Side-chain swaps in a minibinder for a restriction-modification specificity protein

The target is a type I restriction modification DNA specificity domain-containing protein from Bacillota.

Target sequence: MFGDPITNSKEWNTFELREGIKEIKYGTSKPPIFSEEGIPFVRATNIKFGRIIENDMKYISEYEAEKIEKCKLSLGDTIIVRSGANTGDNAFVSEEYVGSYGGYDIIVKLNEKINYIFLNALLNSIYRETIIQPLTRRAGQPHLNSEQIQSLVIYNPPIELQNQFADFVKQVDKLKFILHLV

Starting minibinder: MAMTKEEREFFEFLMYYEFDNFEKELREESDNGDGFSDEEIKEMMKFLKEAFEEYLDEQERKRRRKQ

Structure prediction before any mutation:
């Protein structure tokens, strides 16, 4: 079994996630008018196991997208579900979802101090159950706000190591894709 | 870049959950009538874990040569 970050006595530095955040914002509270086709509109139901999934994806027109430009997703953004049964579920925005739009959930845009694939792996590790989940229950009904996200204490290994890890994950993701085609 | 023992343990920690999450995804697809059989999933996960171990072994060898 790999080490547990909660009981880990390793020498990794930690910082509050706010140090790695360029911008954090809530998505729209008002659902746009959906179309049969168009630009993907990513909702909590599309966030599973650290990734954005196509199941029951909704779409919006360019006209609707203009009304919610602040919700536009960029490569490496982290989307975090902030309410409901799946509060704390999170995913990163991959190349195929660049230019899509996020809905109700929190959009975290990272700076250069943290790699988004590394952060995703950490948040979807035992950290999800031992650190994030307890925070959601402190507010009564399952809920997270931007201050709680910014105050998360995370491991911050050297950026070069984070990037090395991320490169390996990208290779594994390519292999996963190839295995699905076979 | 070379990898220390501590770096290897950290990568192993994170990749355990990456693989566990991927296996859950595959099994969810199977429950919905899509995707792979139980035996196929086991073989896929074994393949990925072995590839990861080979990657880590190679990185550790590179570190030792540079010391």
């Amino acid at each position: 079994m790999f080490g547990d970050p909660i009981t880990n006595s390793k020498e990794w530095n930690t910082f509050e996630l706010r140090e790695g955040i360029k911008e954090i914002k809530y998505g729209t509270s008002k659902p746009p008018i959906f179309s049969e086709e168009g630009i993907p509109f990513v909702r909590a139901t599309n966030i599973k196991f650290g990734r954005i999934i196509e199941n029951d994806m909704k779409y919006i027109s360019e006209y609707e997208a203009e009304k919610i430009e602040k919700c536009k997703l960029s490569l490496g953004d982290t989307i975090i579900v902030r309410s409901g049964a799946n509060t704390g579920d999170n995913a990163f925005v991959s190349e195929e979802y660049v230019g899509s739009y996020g809905g109700y959930d929190i959009i975290v845009k990272l700076n250069e101090k943290i790699n988004y694939i590394f952060l995703n792996a950490l948040l979807n590790s035992i950290y999800r159950e031992t650190i994030i989940q307890p925070l959601t229950r402190r507010a009564g009904q399952p809920h997270l706000n931007s201050e709680q996200i910014q105050s998360l204490v995370i491991y911050n290994p050297p950026i070069e190591l984070q990037n090395q890890f991320a490169d390996f994950v990208k290779q594994v993701d390519k292999l996963k894709f190839i295995l699905h085609l076979v | 870049m070379a990898m220390t023992k501590e770096e290897r343990e950290f990568f192993e920690f994170l990749m355990y959950y990456e693989f566990d999450n991927f296996e859950k995804e595959l099994r969810e697809e199977s429950d919905n009538g899509d995707g792979f059989s139980d035996e196929e999933i086991k073989e896929m996960m074994k393949f990925l874990k072995e590839a990861f171990e080979e990657y880590l072994d190679e990185q550790e060898r590179k570190r030792r040569r540079k010391q």

Every structure and effect described here is a model's prediction, and none has been checked by experiment.

What happens with alanine in place of the binder's Glu7, glutamate in place of Phe11, leucine in place of Glu12 and glutamine in place of Lys24? On the target, Glu7 touches Trp12 and Leu161, Phe11 touches Gln164 and Phe165, and Lys24 touches Phe49; Glu12 has no lasting partner.

Result: This step is predicted to be strongly deleterious, so the starting design remains the parent sequence, the one to beat. Ala7 loses the target's Leu161 and Glu11 loses Gln164. A charge against the greasy Phe165 is a plausible cost.

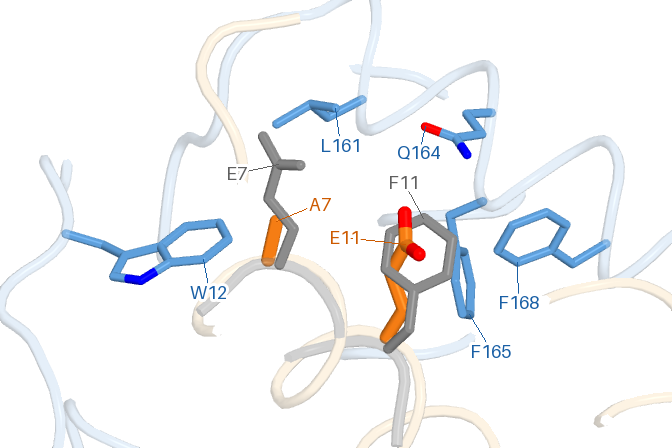
Glutamate at 11 and alanine at 7 with target Trp12, Leu161 and Phe165; old side chains are gray, new ones orange and target residues blue. These views use one predicted model apiece and draw its polar contacts as dashes; the text goes by what most predictions agree on, which may be fewer bonds.

What about leucine in place of Phe13 and glycine in place of Leu14? In the binder's first helix, Phe13 rests on target Asp4, Pro5 and Ile126, and Leu14 on Phe118 and Phe165.

Result: The pair is predicted to be strongly deleterious. Leu13 moves to target Phe2 and Ile6, Gly14 only grazes Phe165, and binder Asn21 loses its hydrogen bond to the Asn124 backbone. Glycine probably leaves a hydrophobic gap and loosens the helix.

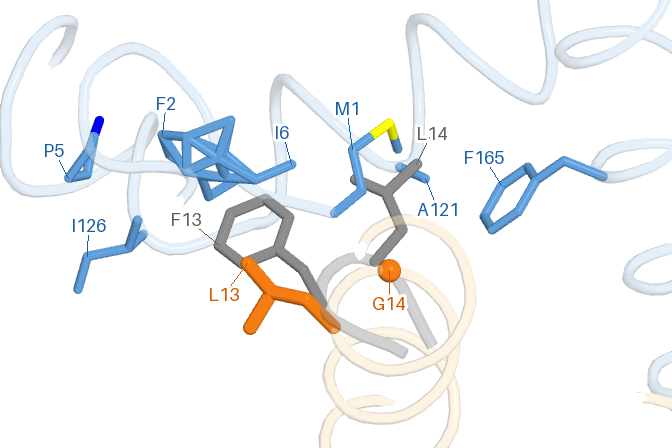
Leucine at 13 and glycine at 14 with target Phe2, Ile6, Ile126 and Phe165.

How does the binder fare with isoleucine in place of Phe11, tyrosine in place of Leu26, glutamine in place of Glu28 and methionine in place of Leu48? Phe11 meets target Gln164 and Phe165, Leu26 brushes His180, Glu28 forms a salt bridge with Lys48 and touches Phe49, and Leu48 touches Leu175 and Leu179.

Result: A strongly deleterious effect is predicted. Ile11 reaches target Leu161 and Tyr26 hydrogen-bonds to the Lys176 backbone, but neutral Gln28 gives up the salt bridge and Met48 loses Leu179. Those losses may outweigh the gains.

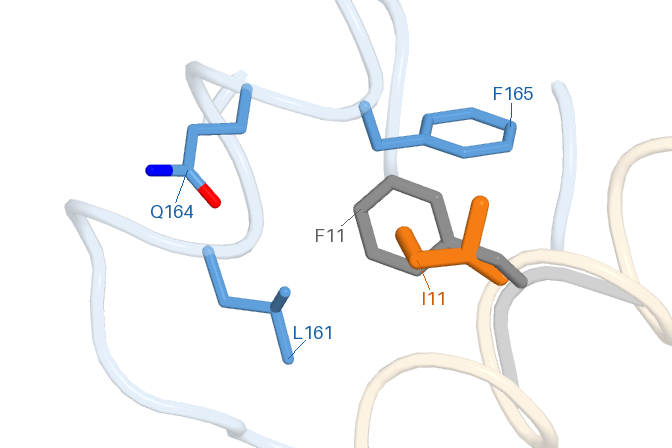
Isoleucine at 11 with target Leu161, Gln164 and Phe165.

What follows from glycine in place of the binder's Met1 and methionine in place of Phe13? Met1 lies against target Gln164, and Phe13 against Asp4, Pro5 and Ile126.

Result: The step is predicted to be neutral, and the parent sequence stays. Both new residues make only faint contact, while binder Phe10 gains target Pro5 and Phe11 gains Phe118, perhaps in compensation.

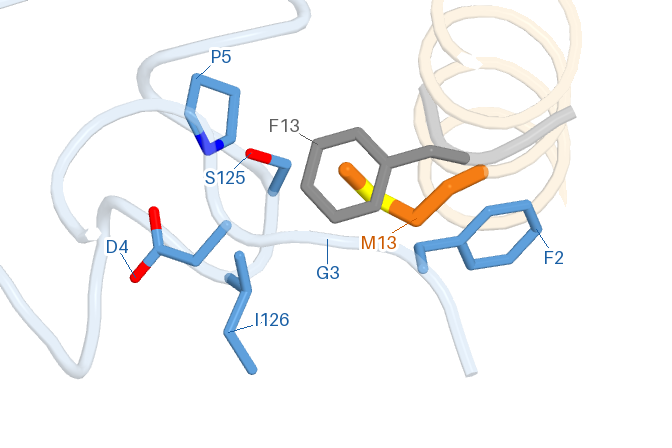
Methionine at 13 with target Asp4, Pro5, Ser125 and Ile126.

Consider asparagine in place of Glu18, glutamate in place of Asn21, asparagine in place of Phe47 and tyrosine in place of Phe52: what changes? The binder's Glu18 forms a salt bridge with target Arg51, Asn21 hydrogen-bonds to the Asn124 backbone, Phe47 touches Leu175 and Phe52 touches Phe168.

Result: These swaps are predicted to be strongly deleterious. The model cannot place the binder reliably, so new contacts are unknown. Removing both a charge pair and a hydrophobic contact could be responsible.

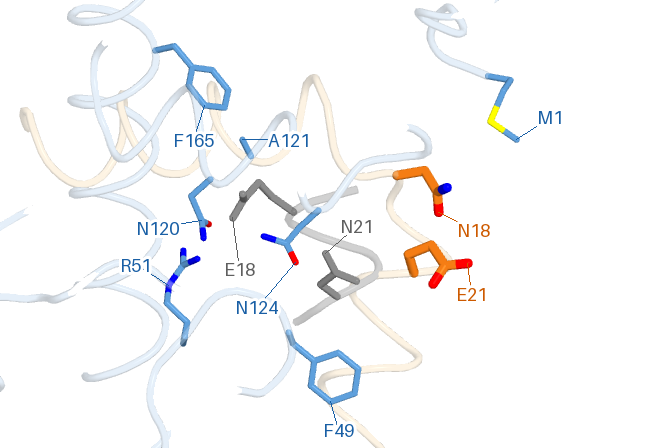
Asparagine at 18 and glutamate at 21, laid onto the parent's pose, with target Arg51 and Asn124.

What comes of glutamine in place of Phe11 and asparagine in place of Phe36? The binder's Phe11 touches target Gln164 and Phe165, and Phe36, in the loop between its helices, touches His180.

Result: The prediction is deleterious. Gln11 keeps only Phe165, and Asn36 scarcely reaches His180. Small polar amides likely cover these surfaces less well than rings do.

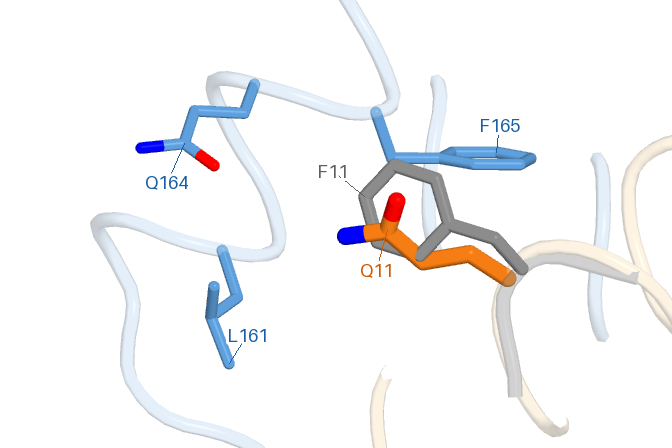
Glutamine at 11 with target Leu161, Gln164 and Phe165.

How do aspartate in place of Tyr17 and leucine in place of Phe19 affect the binder? Tyr17 lies on target Ser125 and Ile126, and Phe19 on Val172.

Result: Together they are predicted to be deleterious. Asp17 keeps only Ser125, and Leu19 hardly meets Val172. Binder Glu18 gains a salt bridge with target Lys176, apparently too little to offset the lost packing.

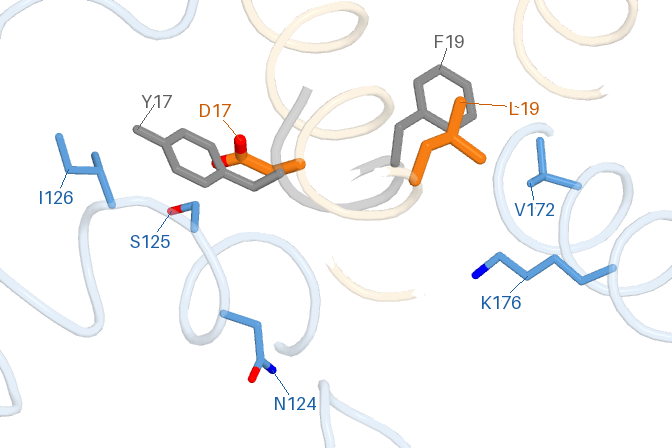
Aspartate at 17 and leucine at 19 with target Ser125, Ile126 and Val172.

What if the binder has glutamate in place of Phe11, phenylalanine in place of Glu25, histidine in place of Phe36 and tryptophan in place of Met44? In order, the old residues touch target Gln164 and Phe165, Phe49, His180, and Leu179.

Result: This set is predicted to be strongly deleterious, and no dependable binding arrangement emerges. Glutamate at 11 is again a suspect, though bulky tryptophan could also crowd the interface.

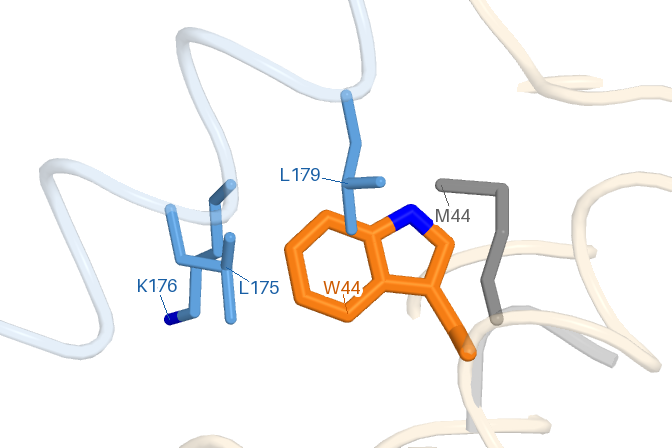
Tryptophan at 44, laid onto the parent's pose, with target Leu175, Lys176 and Leu179.

What is the effect of glutamate in place of Met1, leucine in place of Phe11, aspartate in place of Tyr17 and phenylalanine in place of Tyr55? The binder's Met1 and Phe11 touch target Gln164, Phe11 also meets Phe165, and Tyr17 covers Ser125 and Ile126. Tyr55 hydrogen-bonds to Gln164 and touches Phe168.

Result: The step is predicted to be deleterious. Glu1 has no regular partner, Leu11 keeps only Phe165 and Asp17 only Ser125. Phe55 retains its packing but lacks the hydroxyl for the hydrogen bond, and the second helix lets go of target Leu175 and Leu179. The cost may be shared among these losses.

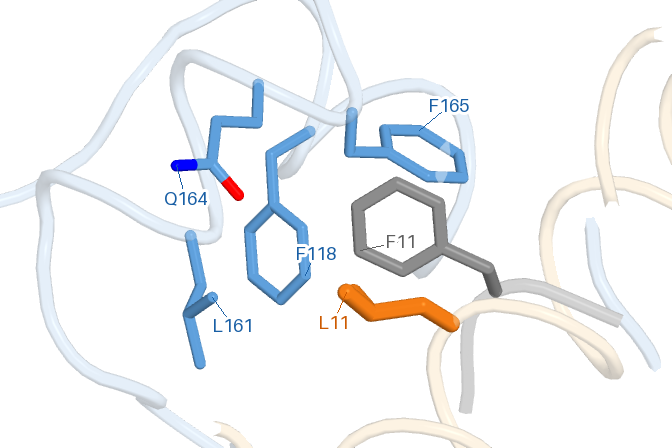
Leucine at 11 with target Phe118, Leu161, Gln164 and Phe165.

Where do methionine in place of Glu6, aspartate in place of Phe13, threonine in place of Tyr17 and aspartate in place of Glu28 leave the binder? Glu6 skims target Trp12, Phe13 touches Asp4, Pro5 and Ile126, Tyr17 touches Ser125 and Ile126, and Glu28 pairs with Lys48.

Result: The predicted effect is strongly deleterious. The binder shifts, and Met6 settles on target Trp12, but neither Asp13 nor Thr17 holds Ile126. Asp28 loses the salt bridge, probably because it is shorter than glutamate.

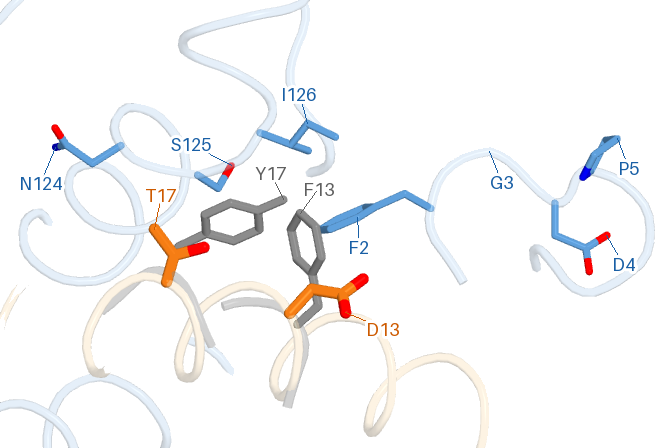
Aspartate at 13 and threonine at 17 with target Phe2, Asn124, Ser125 and Ile126.

What about tryptophan in place of the binder's Phe13 and asparagine in place of Phe52? Phe13 contacts target Asp4, Pro5 and Ile126, and Phe52 contacts Phe168.

Result: Both together are predicted to be strongly deleterious, with the binder's position left uncertain. Tryptophan may be too large, or asparagine too polar to stand in for a ring against Phe168.

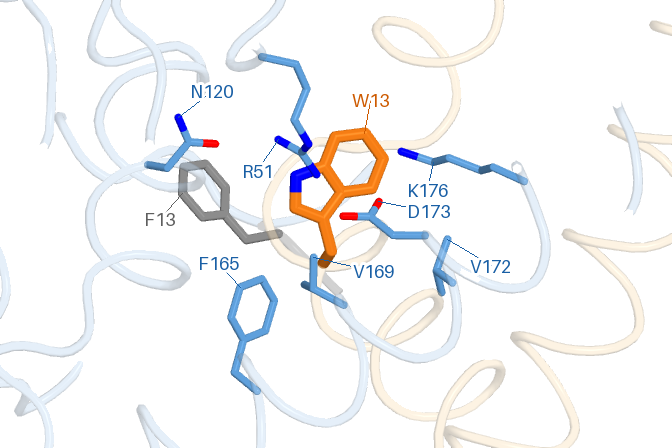
Tryptophan at 13, laid onto the parent's pose, with target Arg51, Asn120 and Phe165.

How does the binder respond to methionine in place of Phe13 and isoleucine in place of Gln59? Phe13 sits on target Asp4, Pro5 and Ile126, while Gln59, late in the second helix, hydrogen-bonds to Gln164.

Result: This step is predicted to be strongly beneficial, and both swaps enter the parent sequence. Met13 touches target Ile126, and Ile59 lies against Gln164. The binder shifts, bringing Phe10 onto target Leu122 and Phe11 onto Phe118 and Pro157, while Asn21 loses its hydrogen bond. Fuller hydrophobic packing may explain the gain. Met13 was neutral alongside Gly1, which hints that Ile59 matters, but neither is tried alone.

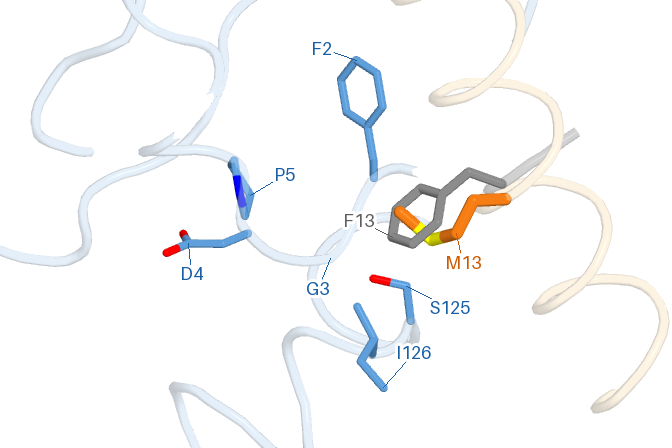
Methionine at 13 with target Asp4, Pro5, Ser125 and Ile126.

What happens with leucine in place of Phe11, aspartate in place of Tyr17, leucine in place of Asn21 and lysine in place of Asn32? The binder's Phe11 now touches target Phe118, Pro157, Leu161 and Phe165, Tyr17 touches Ser125 and Ile126, and Asn21 touches Phe49; Asn32 has no consistent contact.

Result: The combination is predicted to be beneficial, and all these swaps are carried forward. Leu11 keeps only Phe165, Leu21 brushes Phe49 and Asn124, and Lys32 stays free. Asp17 gains a hydrogen bond to the target's Ile126 backbone. Leu11 and Asp17 appeared in deleterious steps earlier, so the shifted pose or their companion swaps may make the difference.

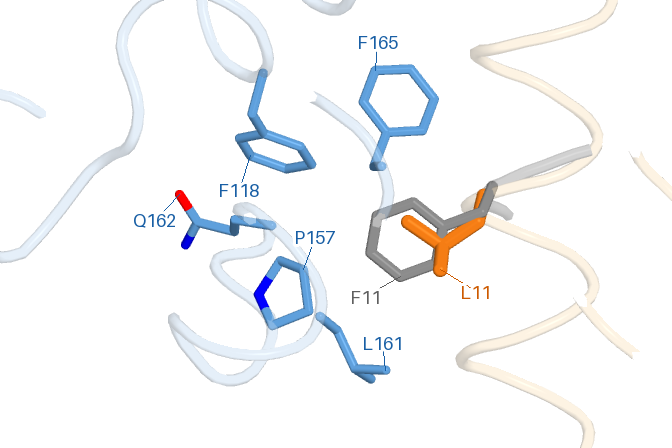
Leucine at 11 with target Phe118, Pro157, Leu161 and Phe165.

What follows from valine in place of Leu14 and methionine in place of Tyr55? The binder's Leu14 sits among target Phe118, Leu122 and Phe165. Tyr55 lies on Gln164 and Phe168 and hydrogen-bonds to the Gln164 backbone.

Result: A strongly deleterious outcome is predicted, without a trustworthy model of the complex. Valine is shorter and less suited to helices, and methionine lacks both ring and hydroxyl; either could be the cause.

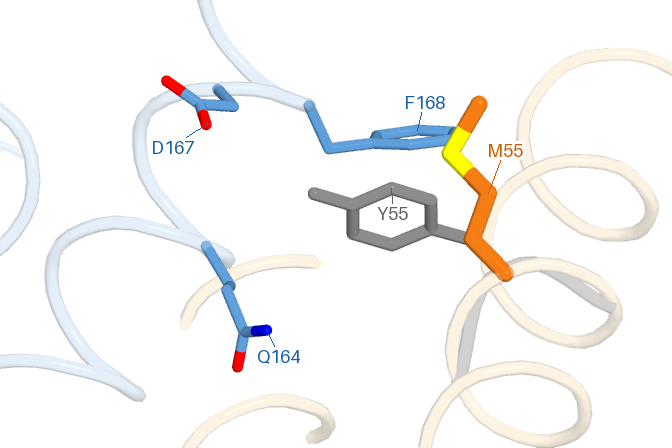
Methionine at 55, laid onto the parent's pose, with target Gln164, Asp167 and Phe168.

How about glutamine in place of the binder's Glu25 and leucine in place of Met44? Glu25 touches target Phe49, and Met44 only skirts Leu179.

Result: The step is predicted to be neutral and is not kept. Gln25 holds Phe49 and adds a hydrogen bond to the target's Leu181 backbone, while Leu44 grazes Leu175. The contacts do not explain why the added bond brings no gain.

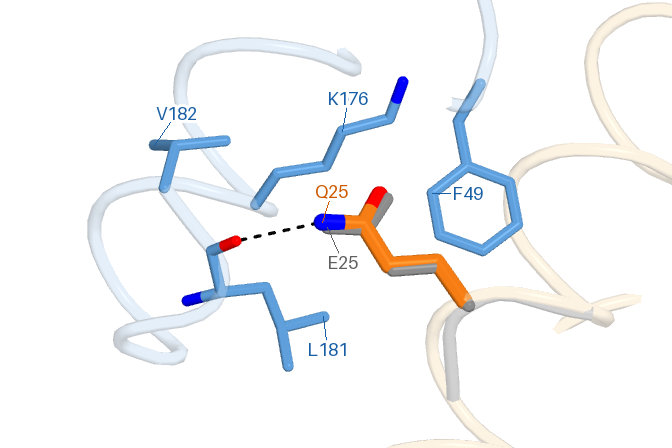
Glutamine at 25 with target Phe49, Lys176, Leu181 and Val182.

The best design overall carries Leu11, Met13, Asp17, Leu21, Lys32 and Ile59. It is predicted to be a large improvement on the start, with a confidently modelled interface.

Final minibinder: MAMTKEEREFLEMLMYDEFDLFEKELREESDKGDGFSDEEIKEMMKFLKEAFEEYLDEIERKRRRKQ

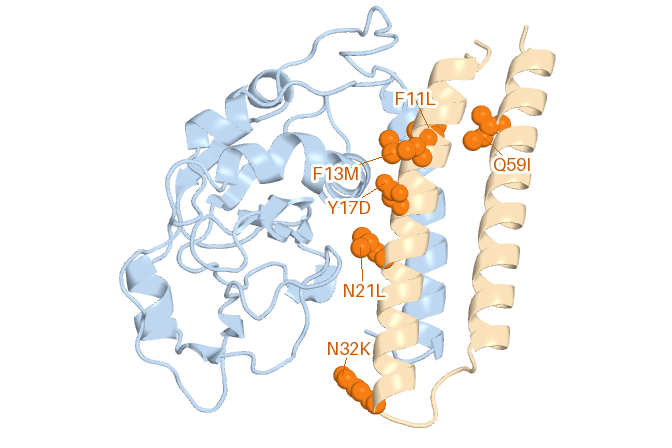
The final complex, with the target pale blue, the binder pale orange and side chains that differ from the start as orange spheres.

The predictions favor a hydrophobic first-helix face, with binder Phe10, Leu11, Leu14, Met15, Phe19 and Phe22 covering target Phe118, Leu122, Phe165, Phe168 and Val172. On the second helix they favor aromatic Phe52 and Tyr55 against target Phe168, with the tyrosine hydrogen-bonding to Gln164 and Ile59 packed beside it. Polar contacts complete the site: binder Glu18 pairs with target Arg51, despite the like charge of nearby Asp173, Glu28 reaches Lys48, and Asp17 bonds to the Ile126 backbone in the final pose.

They disfavor polar or charged residues at binder positions 11 and 52, anything smaller than leucine at 14, and a shortened or neutralized Glu28. Since every step combines swaps, these preferences are inferences about individual positions.